# A minibinder for an Aequorivita peptidylprolyl isomerase, step by step

The target is a peptidylprolyl isomerase from Aequorivita, possibly a single domain of it.

Target sequence: MKKIASILILLLSISAFSQDPVFQKSNPKAEERAIEITNSYDLQLSLTEKQELLFQQKVAEFLIRRYKIESEFSGKEKLDLLYNLQREETAEMNDILTRPQMDVYKQVKPTIQPLETVEKE

Starting binder: MREYLKYLMSLATPDEREYFLRLFRQFRRRKGLDADVADPVAAMDDEDDLEFFAHYARAHILRRLARQ

Modelled complex:
Amino acid sequence: MKKIASILILLLSISAFSQDPVFQKSNPKAEERAIEITNSYDLQLSLTEKQELLFQQKVAEFLIRRYKIESEFSGKEKLDLLYNLQREETAEMNDILTRPQMDVYKQVKPTIQPLETVEKE
Amino acid sequence: MREYLKYLMSLATPDEREYFLRLFRQFRRRKGLDADVADPVAAMDDEDDLEFFAHYARAHILRRLARQ
Repeated sequence: MKKIASILILLLSISAFSQDPVFQKSNPKAEERAIEITNSYDLQLSLTEKQELLFQQKVAEFLIRRYKIESEFSGKEKLDLLYNLQREETAEMNDILTRPQMDVYKQVKPTIQPLETVEKE
Repeated sequence: MREYLKYLMSLATPDEREYFLRLFRQFRRRKGLDADVADPVAAMDDEDDLEFFAHYARAHILRRLARQ
């Protein structure tokens, strides 16, 4: 079954594409924060070792993109971009999580990873 | 599944290949295995692990190809 799916991917790759995947090089700030975020999710999801590794890496990749958006944009434009980014992250978690885990992930995501962090005084 | 994962690695860009290899070495470290092996794909013996990472690599590569 999985080998048949692999063949189908090959067929799809005949189409010409130019977009590269999300950056994979180490970013210590993003990696450290991703560990914290993943641990928070793991309390709710009970990730396997394989899932935890992939989940953590995916969070780090999206944090790098989030930091770039936060450094370049502000106000409504920033929030719109972050909203689209979190939707993309959520869709990519389907490659890692089971269906029941995905349901919980979507439920807790606004609390664990809010679109905007409110500064406290 | 090892040969299929090797095939997927051959379809990966150099950056994707580096990413996947780093991922596989980190996984070996978490399992208490030697992470510094030359070829982590060749060293991956558990068929469930191979299947899981092949599925993930496939999805990652397919998403890149679809973003033309």

Every structure here is predicted, and every verdict on binding is computed from those structures rather than measured.

## The binder's second helix and nearby positions

Q: What does Phe27Tyr, in the binder's second helix, do?

A: The variant outperforms the starting design in silico. Phe27 lies against target Lys50 and Leu53, and tyrosine keeps both while also reaching Glu49 as the binder shifts. A ring with a polar tip plausibly suits this patch, where a leucine sits among charged residues. The variant becomes the parent sequence, on which the next change is made.

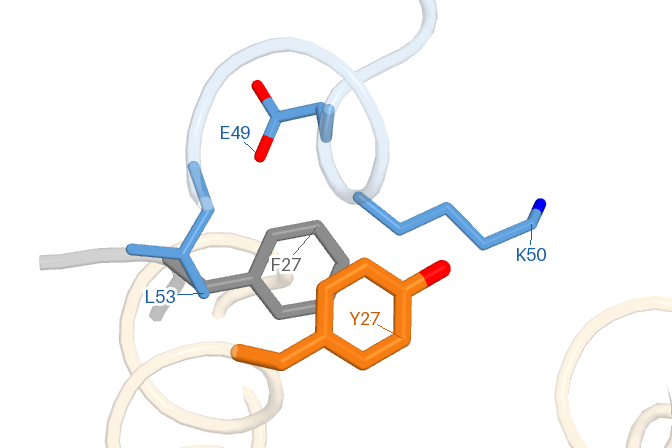
Phe27Tyr, with the old side chain in gray, the new one in orange, and target Glu49, Lys50 and Leu53 in blue. In every panel, a dashed line is a polar contact in that particular model; only those that persist from model to model count as bonds in the text.

Q: How does a different ring, Tyr27His, fare there?

A: It is predicted to bind worse, so Tyr27 stays. Tyrosine spans target Glu49, Lys50 and Leu53, whereas the histidine variant cannot be placed reliably. The smaller, more polar ring may cover the leucine and the lysine's carbon chain less well.

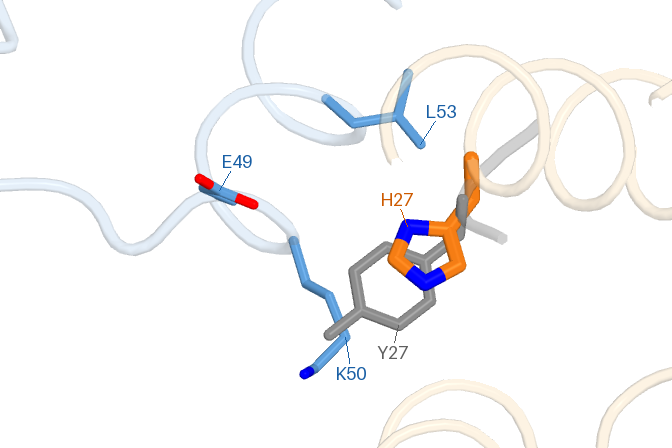
Tyr27His beside target Glu49, Lys50 and Leu53.

Q: What follows from Arg30Ile + Asp48Arg, in the second and third helices?

A: The pair is disfavored by the calculation and dropped. In the parent sequence, Arg30 rests on target Leu53 and Asp48 only grazes target Lys50. The variant's position is uncertain. Shortening residue 30 could cost contact, and an arginine near the lysine could be repelled, but this step cannot separate the two effects.

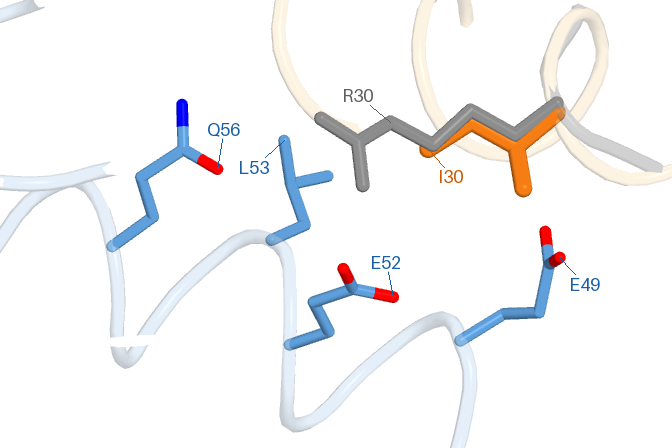
Arg30Ile laid onto the parent's pose, with target Glu49, Glu52, Leu53 and Gln56.

## Along the third helix

Q: What is the effect of Phe53Ser, in the binder's third helix?

A: The result is far inferior by the score, and Phe53 is retained. Its ring leans on target Lys50, and with serine no dependable arrangement emerges. A small polar side chain probably leaves a gap, either at the interface or between the binder's own helices.

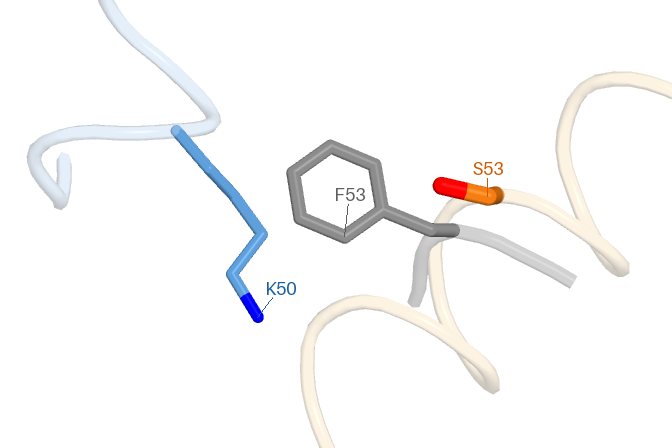
Phe53Ser next to target Lys50.

Q: What about Ala35Gly + Tyr56Asn, in a loop and the third helix?

A: Together they are predicted to boost binding, and both enter the parent sequence. Residue 35 makes no lasting target contact in either form. Tyr56 lies against target Leu54, Asp95 and Ile96, while asparagine gives up Ile96 and adds a hydrogen bond to the backbone of Asp95.

The binder also shifts: its Phe53 meets target Leu54, its His55 hydrogen-bonds to Asp95, and its Arg63 forms a salt bridge with Glu92. The compact amide may let the helix settle more snugly, though a contribution from the flexible glycine cannot be excluded.

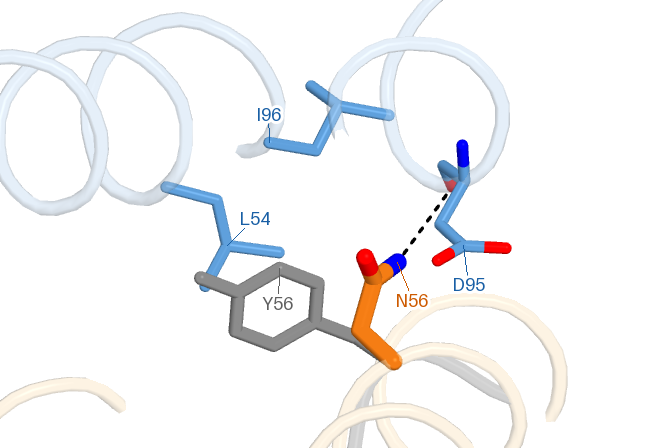
Tyr56Asn, with the old binder laid onto the new pose, beside target Leu54, Asp95 and Ile96.

Q: How does His60Trp, a turn further along, compare?

A: It underperforms badly in silico and is discarded. Binder His60 just brushes target Phe23, and the tryptophan variant has no trustworthy placement. A larger ring might seem a natural partner for phenylalanine, but nothing here suggests that the two pair up.

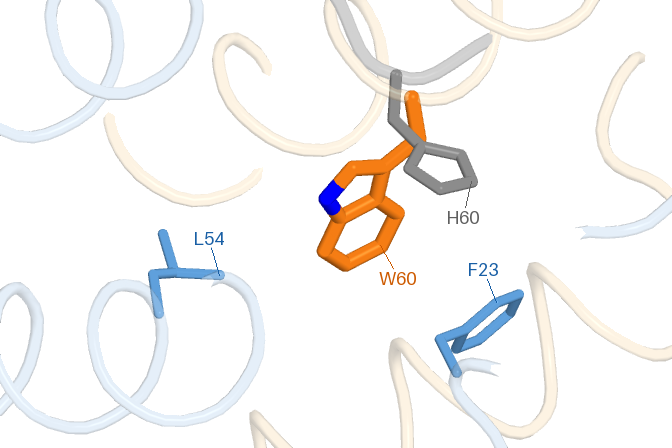
His60Trp superimposed on the parent's pose, near target Phe23 and Leu54.

Q: What happens when Phe52Tyr adds a hydroxyl to a third-helix ring?

A: Predicted binding diminishes sharply, so Phe52 stays. This ring nestles among target Lys50, Gln51, Leu54 and Ile96, and the variant cannot be positioned with confidence. Unlike position 27, this site may offer a hydroxyl neither room nor a hydrogen-bond partner.

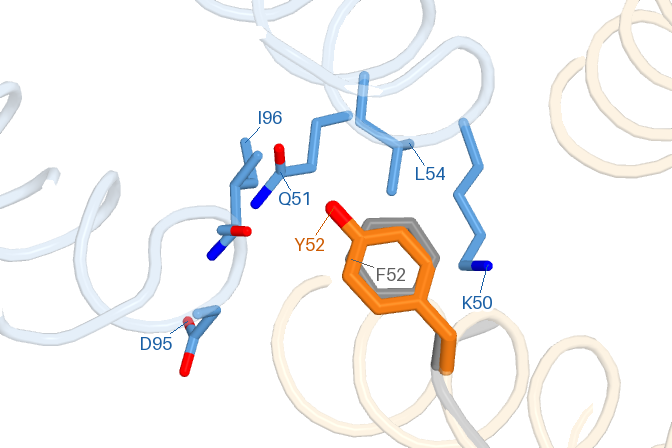
Phe52Tyr laid onto the parent's pose, among target Lys50, Gln51, Leu54, Asp95 and Ile96.

## Across both contact helices

Q: How does the design respond to Gln26Met + His60Asn, one change in each contact helix?

A: The calculation strongly disfavors the pair, and neither is kept. Binder Gln26 sits against target Leu53, and His60 lightly touches target Phe23. Methionine could in principle suit a leucine neighbor, but the variant gives no reliable complex, and either change could be responsible.

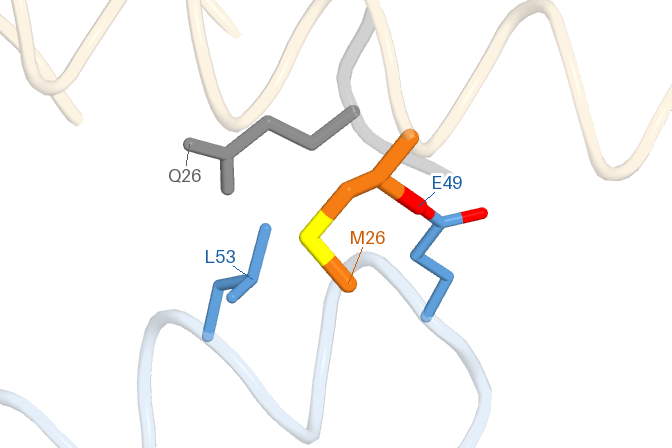
Gln26Met with target Glu49 and Leu53.

Q: And Asp15Met + Tyr27Leu, both in the second helix?

A: This variant is predicted to bind far worse and is set aside. Binder Asp15 has no consistent target partner, while Tyr27 covers target Glu49, Lys50 and Leu53. The new contacts are too uncertain to read. Losing the ring is the more obvious suspect, although this step alone cannot show that.

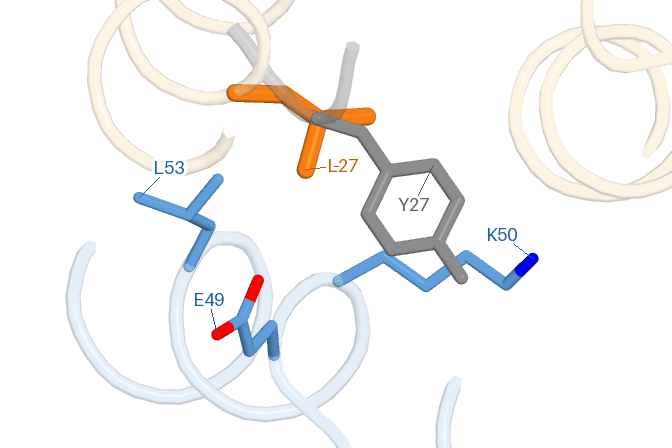
Tyr27Leu against target Glu49, Lys50 and Leu53.

Q: What does Asn56Trp do in the third helix?

A: It is much inferior by the score, and Asn56 remains. Asparagine fits against target Leu54 and Asp95 and bonds to the latter's backbone. With tryptophan, the binder finds no convincing position. The bulky ring probably cannot reproduce that close polar fit.

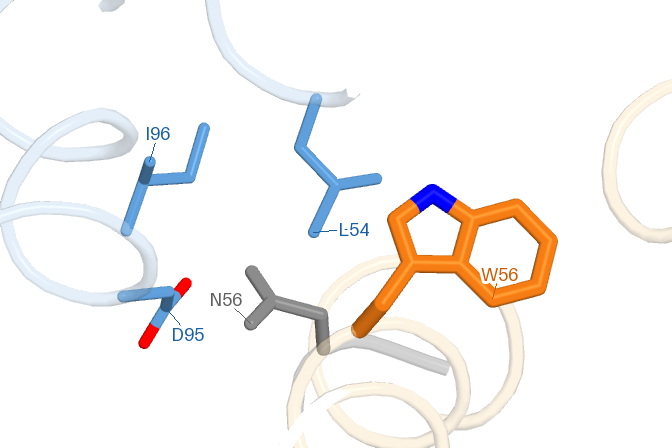
Asn56Trp overlaid on the parent's pose, with target Leu54, Asp95 and Ile96.

Q: How about Asn56Pro at the same position?

A: Proline also underperforms by a wide margin in silico and is rejected. The binder sits differently, and residue 56 loses its steady hold on target Leu54 and Asp95, including the backbone hydrogen bond. Proline cannot donate that bond and tends to disrupt helices, so small size alone seems insufficient here.

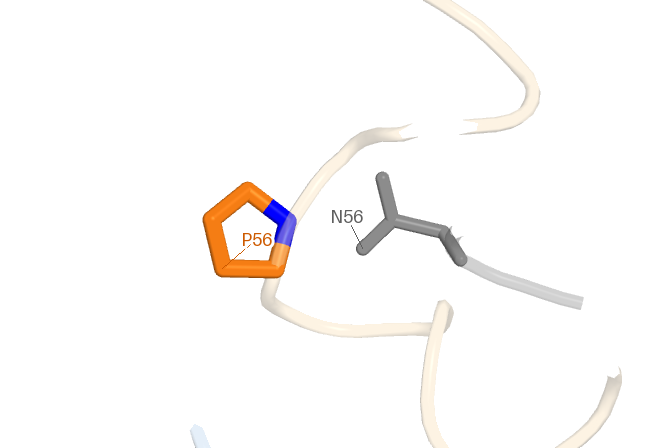
Asn56Pro, with the old binder laid onto the new pose and no target residue near enough to draw.

Q: What comes of His60Ile, also in the third helix?

A: It is heavily disfavored by the calculation, so His60 stays. The parent's glancing contact with target Phe23 gives way to an unresolved complex. So light a touch does not explain the loss. Since tryptophan also fares poorly, histidine's particular shape and polarity may matter more than added hydrophobic surface.

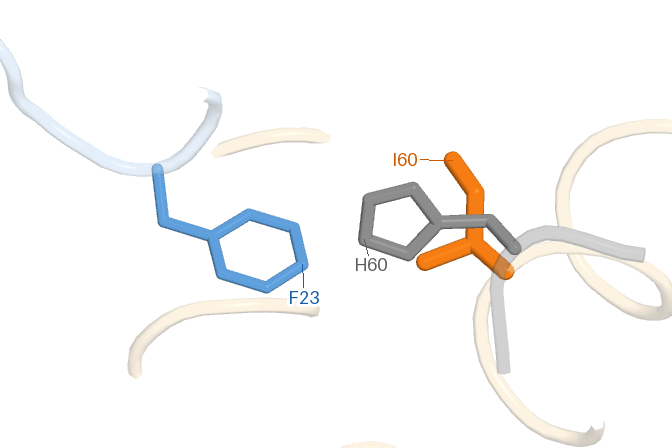
His60Ile near target Phe23.

Q: What does Tyr27Leu do on its own?

A: It is predicted to diminish binding greatly, and Tyr27 is kept. Leucine still touches target Glu49, Lys50 and Leu53, but contacts vanish elsewhere: binder Phe53 with Lys50, the His55 hydrogen bond to Asp95, and the Arg63 salt bridge with Glu92. Tyrosine may therefore help set how the whole binder sits. This change is enough to produce a large loss without Asp15Met.

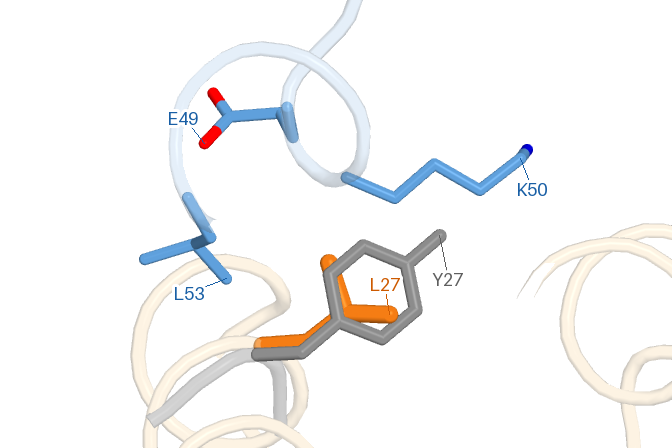
Tyr27Leu, with the old binder laid onto the new pose, beside target Glu49, Lys50 and Leu53.

Q: Where does Arg30Tyr, a turn along the second helix, leave the design?

A: It ends up far inferior by the score, so Arg30 stays. Arginine lies along target Glu49 and Leu53 and forms a salt bridge with Glu52. The tyrosine variant lacks a well-defined placement. Loss of the positive charge is a likely cause, consistent with the earlier pair containing Arg30Ile.

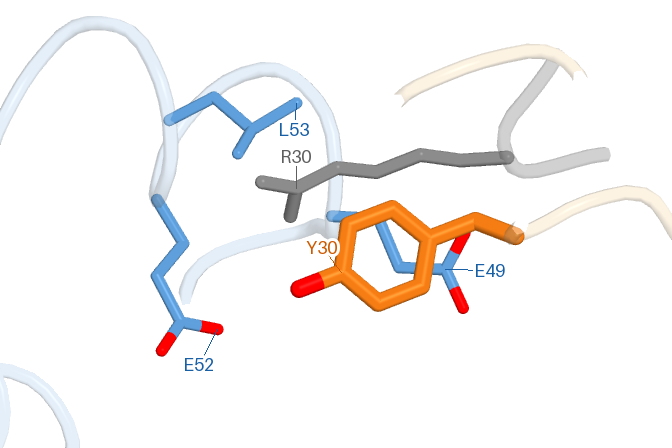
Arg30Tyr with target Glu49, Glu52 and Leu53.

Q: How does His55Tyr, in the third helix, turn out?

A: Much worse binding is predicted, and the change is dropped. Binder His55 both touches and hydrogen-bonds to target Asp95, while the variant's contacts cannot be assigned. Tyrosine can also donate a hydrogen bond, but its longer reach probably misplaces the donor.

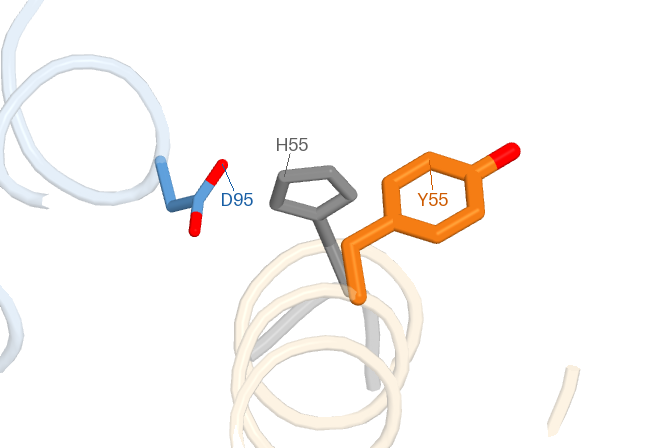
His55Tyr beside target Asp95.

## Behind the contact surface

Q: What is the result of Phe24Ile, in the binder's second helix?

A: It is favored by the calculation and joins the parent sequence. Neither side chain touches the target consistently. The binder shifts and its Phe53 leaves target Lys50, so the contacts do not explain the gain. Altered packing within the binder is one possibility.

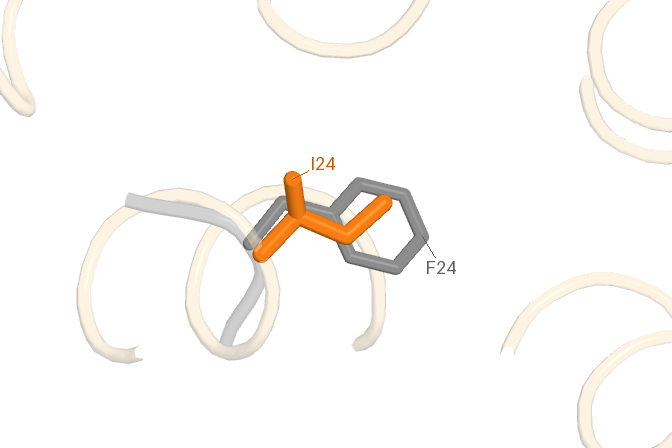
Phe24Ile, with no target residue close enough to draw.

Q: What about Lys6Arg, in the binder's first helix?

A: It underperforms severely in silico, and Lys6 is retained. Lysine has no regular contact with the target and arginine preserves its charge, yet the variant cannot be placed reliably. The contacts offer no explanation.

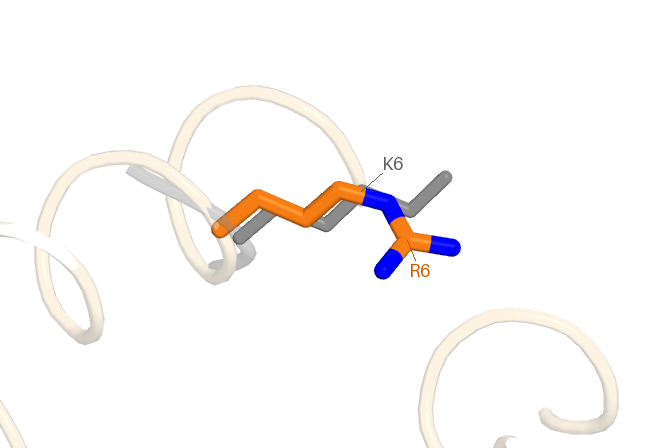
Lys6Arg laid onto the parent's pose, with no target residue within drawing range.

Q: How does Ala57Val, in the third helix, fare?

A: It is far superior by the score and is kept. Residue 57 makes no steady target contact before or after. Elsewhere, binder Asp15 now meets target Val22, and binder His60 hydrogen-bonds to Asp20 and rests against Pro21. Meanwhile, binder Tyr19 loses target Phe23, and binder Leu23 loses Leu54. The larger side chain may adjust how the helices fit together, presenting them better to the target's Asp20 to Val22 stretch.

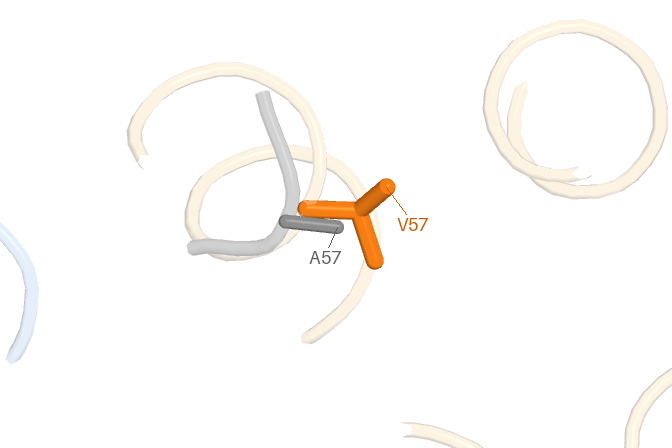
Ala57Val, with no target residue near enough to show.

## The whole interface

The best design carries Phe24Ile + Phe27Tyr + Ala35Gly + Tyr56Asn + Ala57Val. It is predicted to bind far better than the start, and its interface is modelled with confidence.

Final binder: MREYLKYLMSLATPDEREYFLRLIRQYRRRKGLDGDVADPVAAMDDEDDLEFFAHNVRAHILRRLARQ

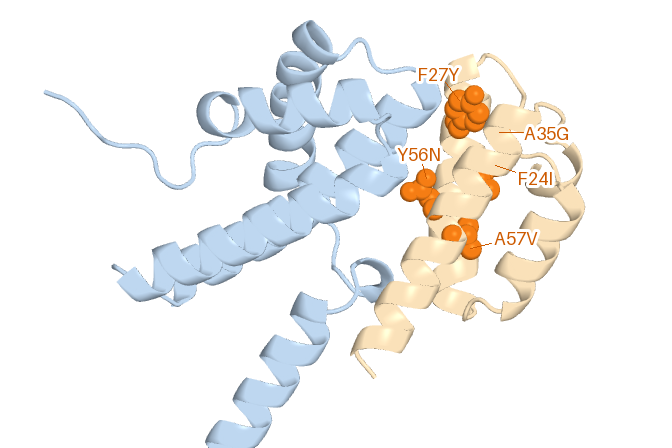
The final complex, with the target in pale blue, the binder in pale orange, and side chains that differ from the start as orange spheres.

The predictions favor an aromatic center over the target's Glu49 to Leu54 stretch. On the binder, that means tyrosine at 27, phenylalanine at 52 against target Leu54 and Ile96, and phenylalanine at 53 against Leu54.

Around that center they favor well-matched polar groups. Binder His55 and the compact Asn56 hydrogen-bond to target Asp95, and binder His60 to Asp20. Salt bridges join binder Arg30 to target Glu52, Asp49 to Lys50, Arg63 to Glu92 and Asp95, and Arg67 to Asp20, although among these charged binder residues only Arg30 is probed by a change. Away from direct contact, the branched hydrophobic Ile24 and Val57 are preferred.

The predictions argue against histidine or leucine at binder position 27, tyrosine at 30, 52 or 55, serine at 53, tryptophan or proline at 56, and tryptophan or isoleucine at 60. They also disfavor arginine at 6, so even a conservative change outside the interface needs checking.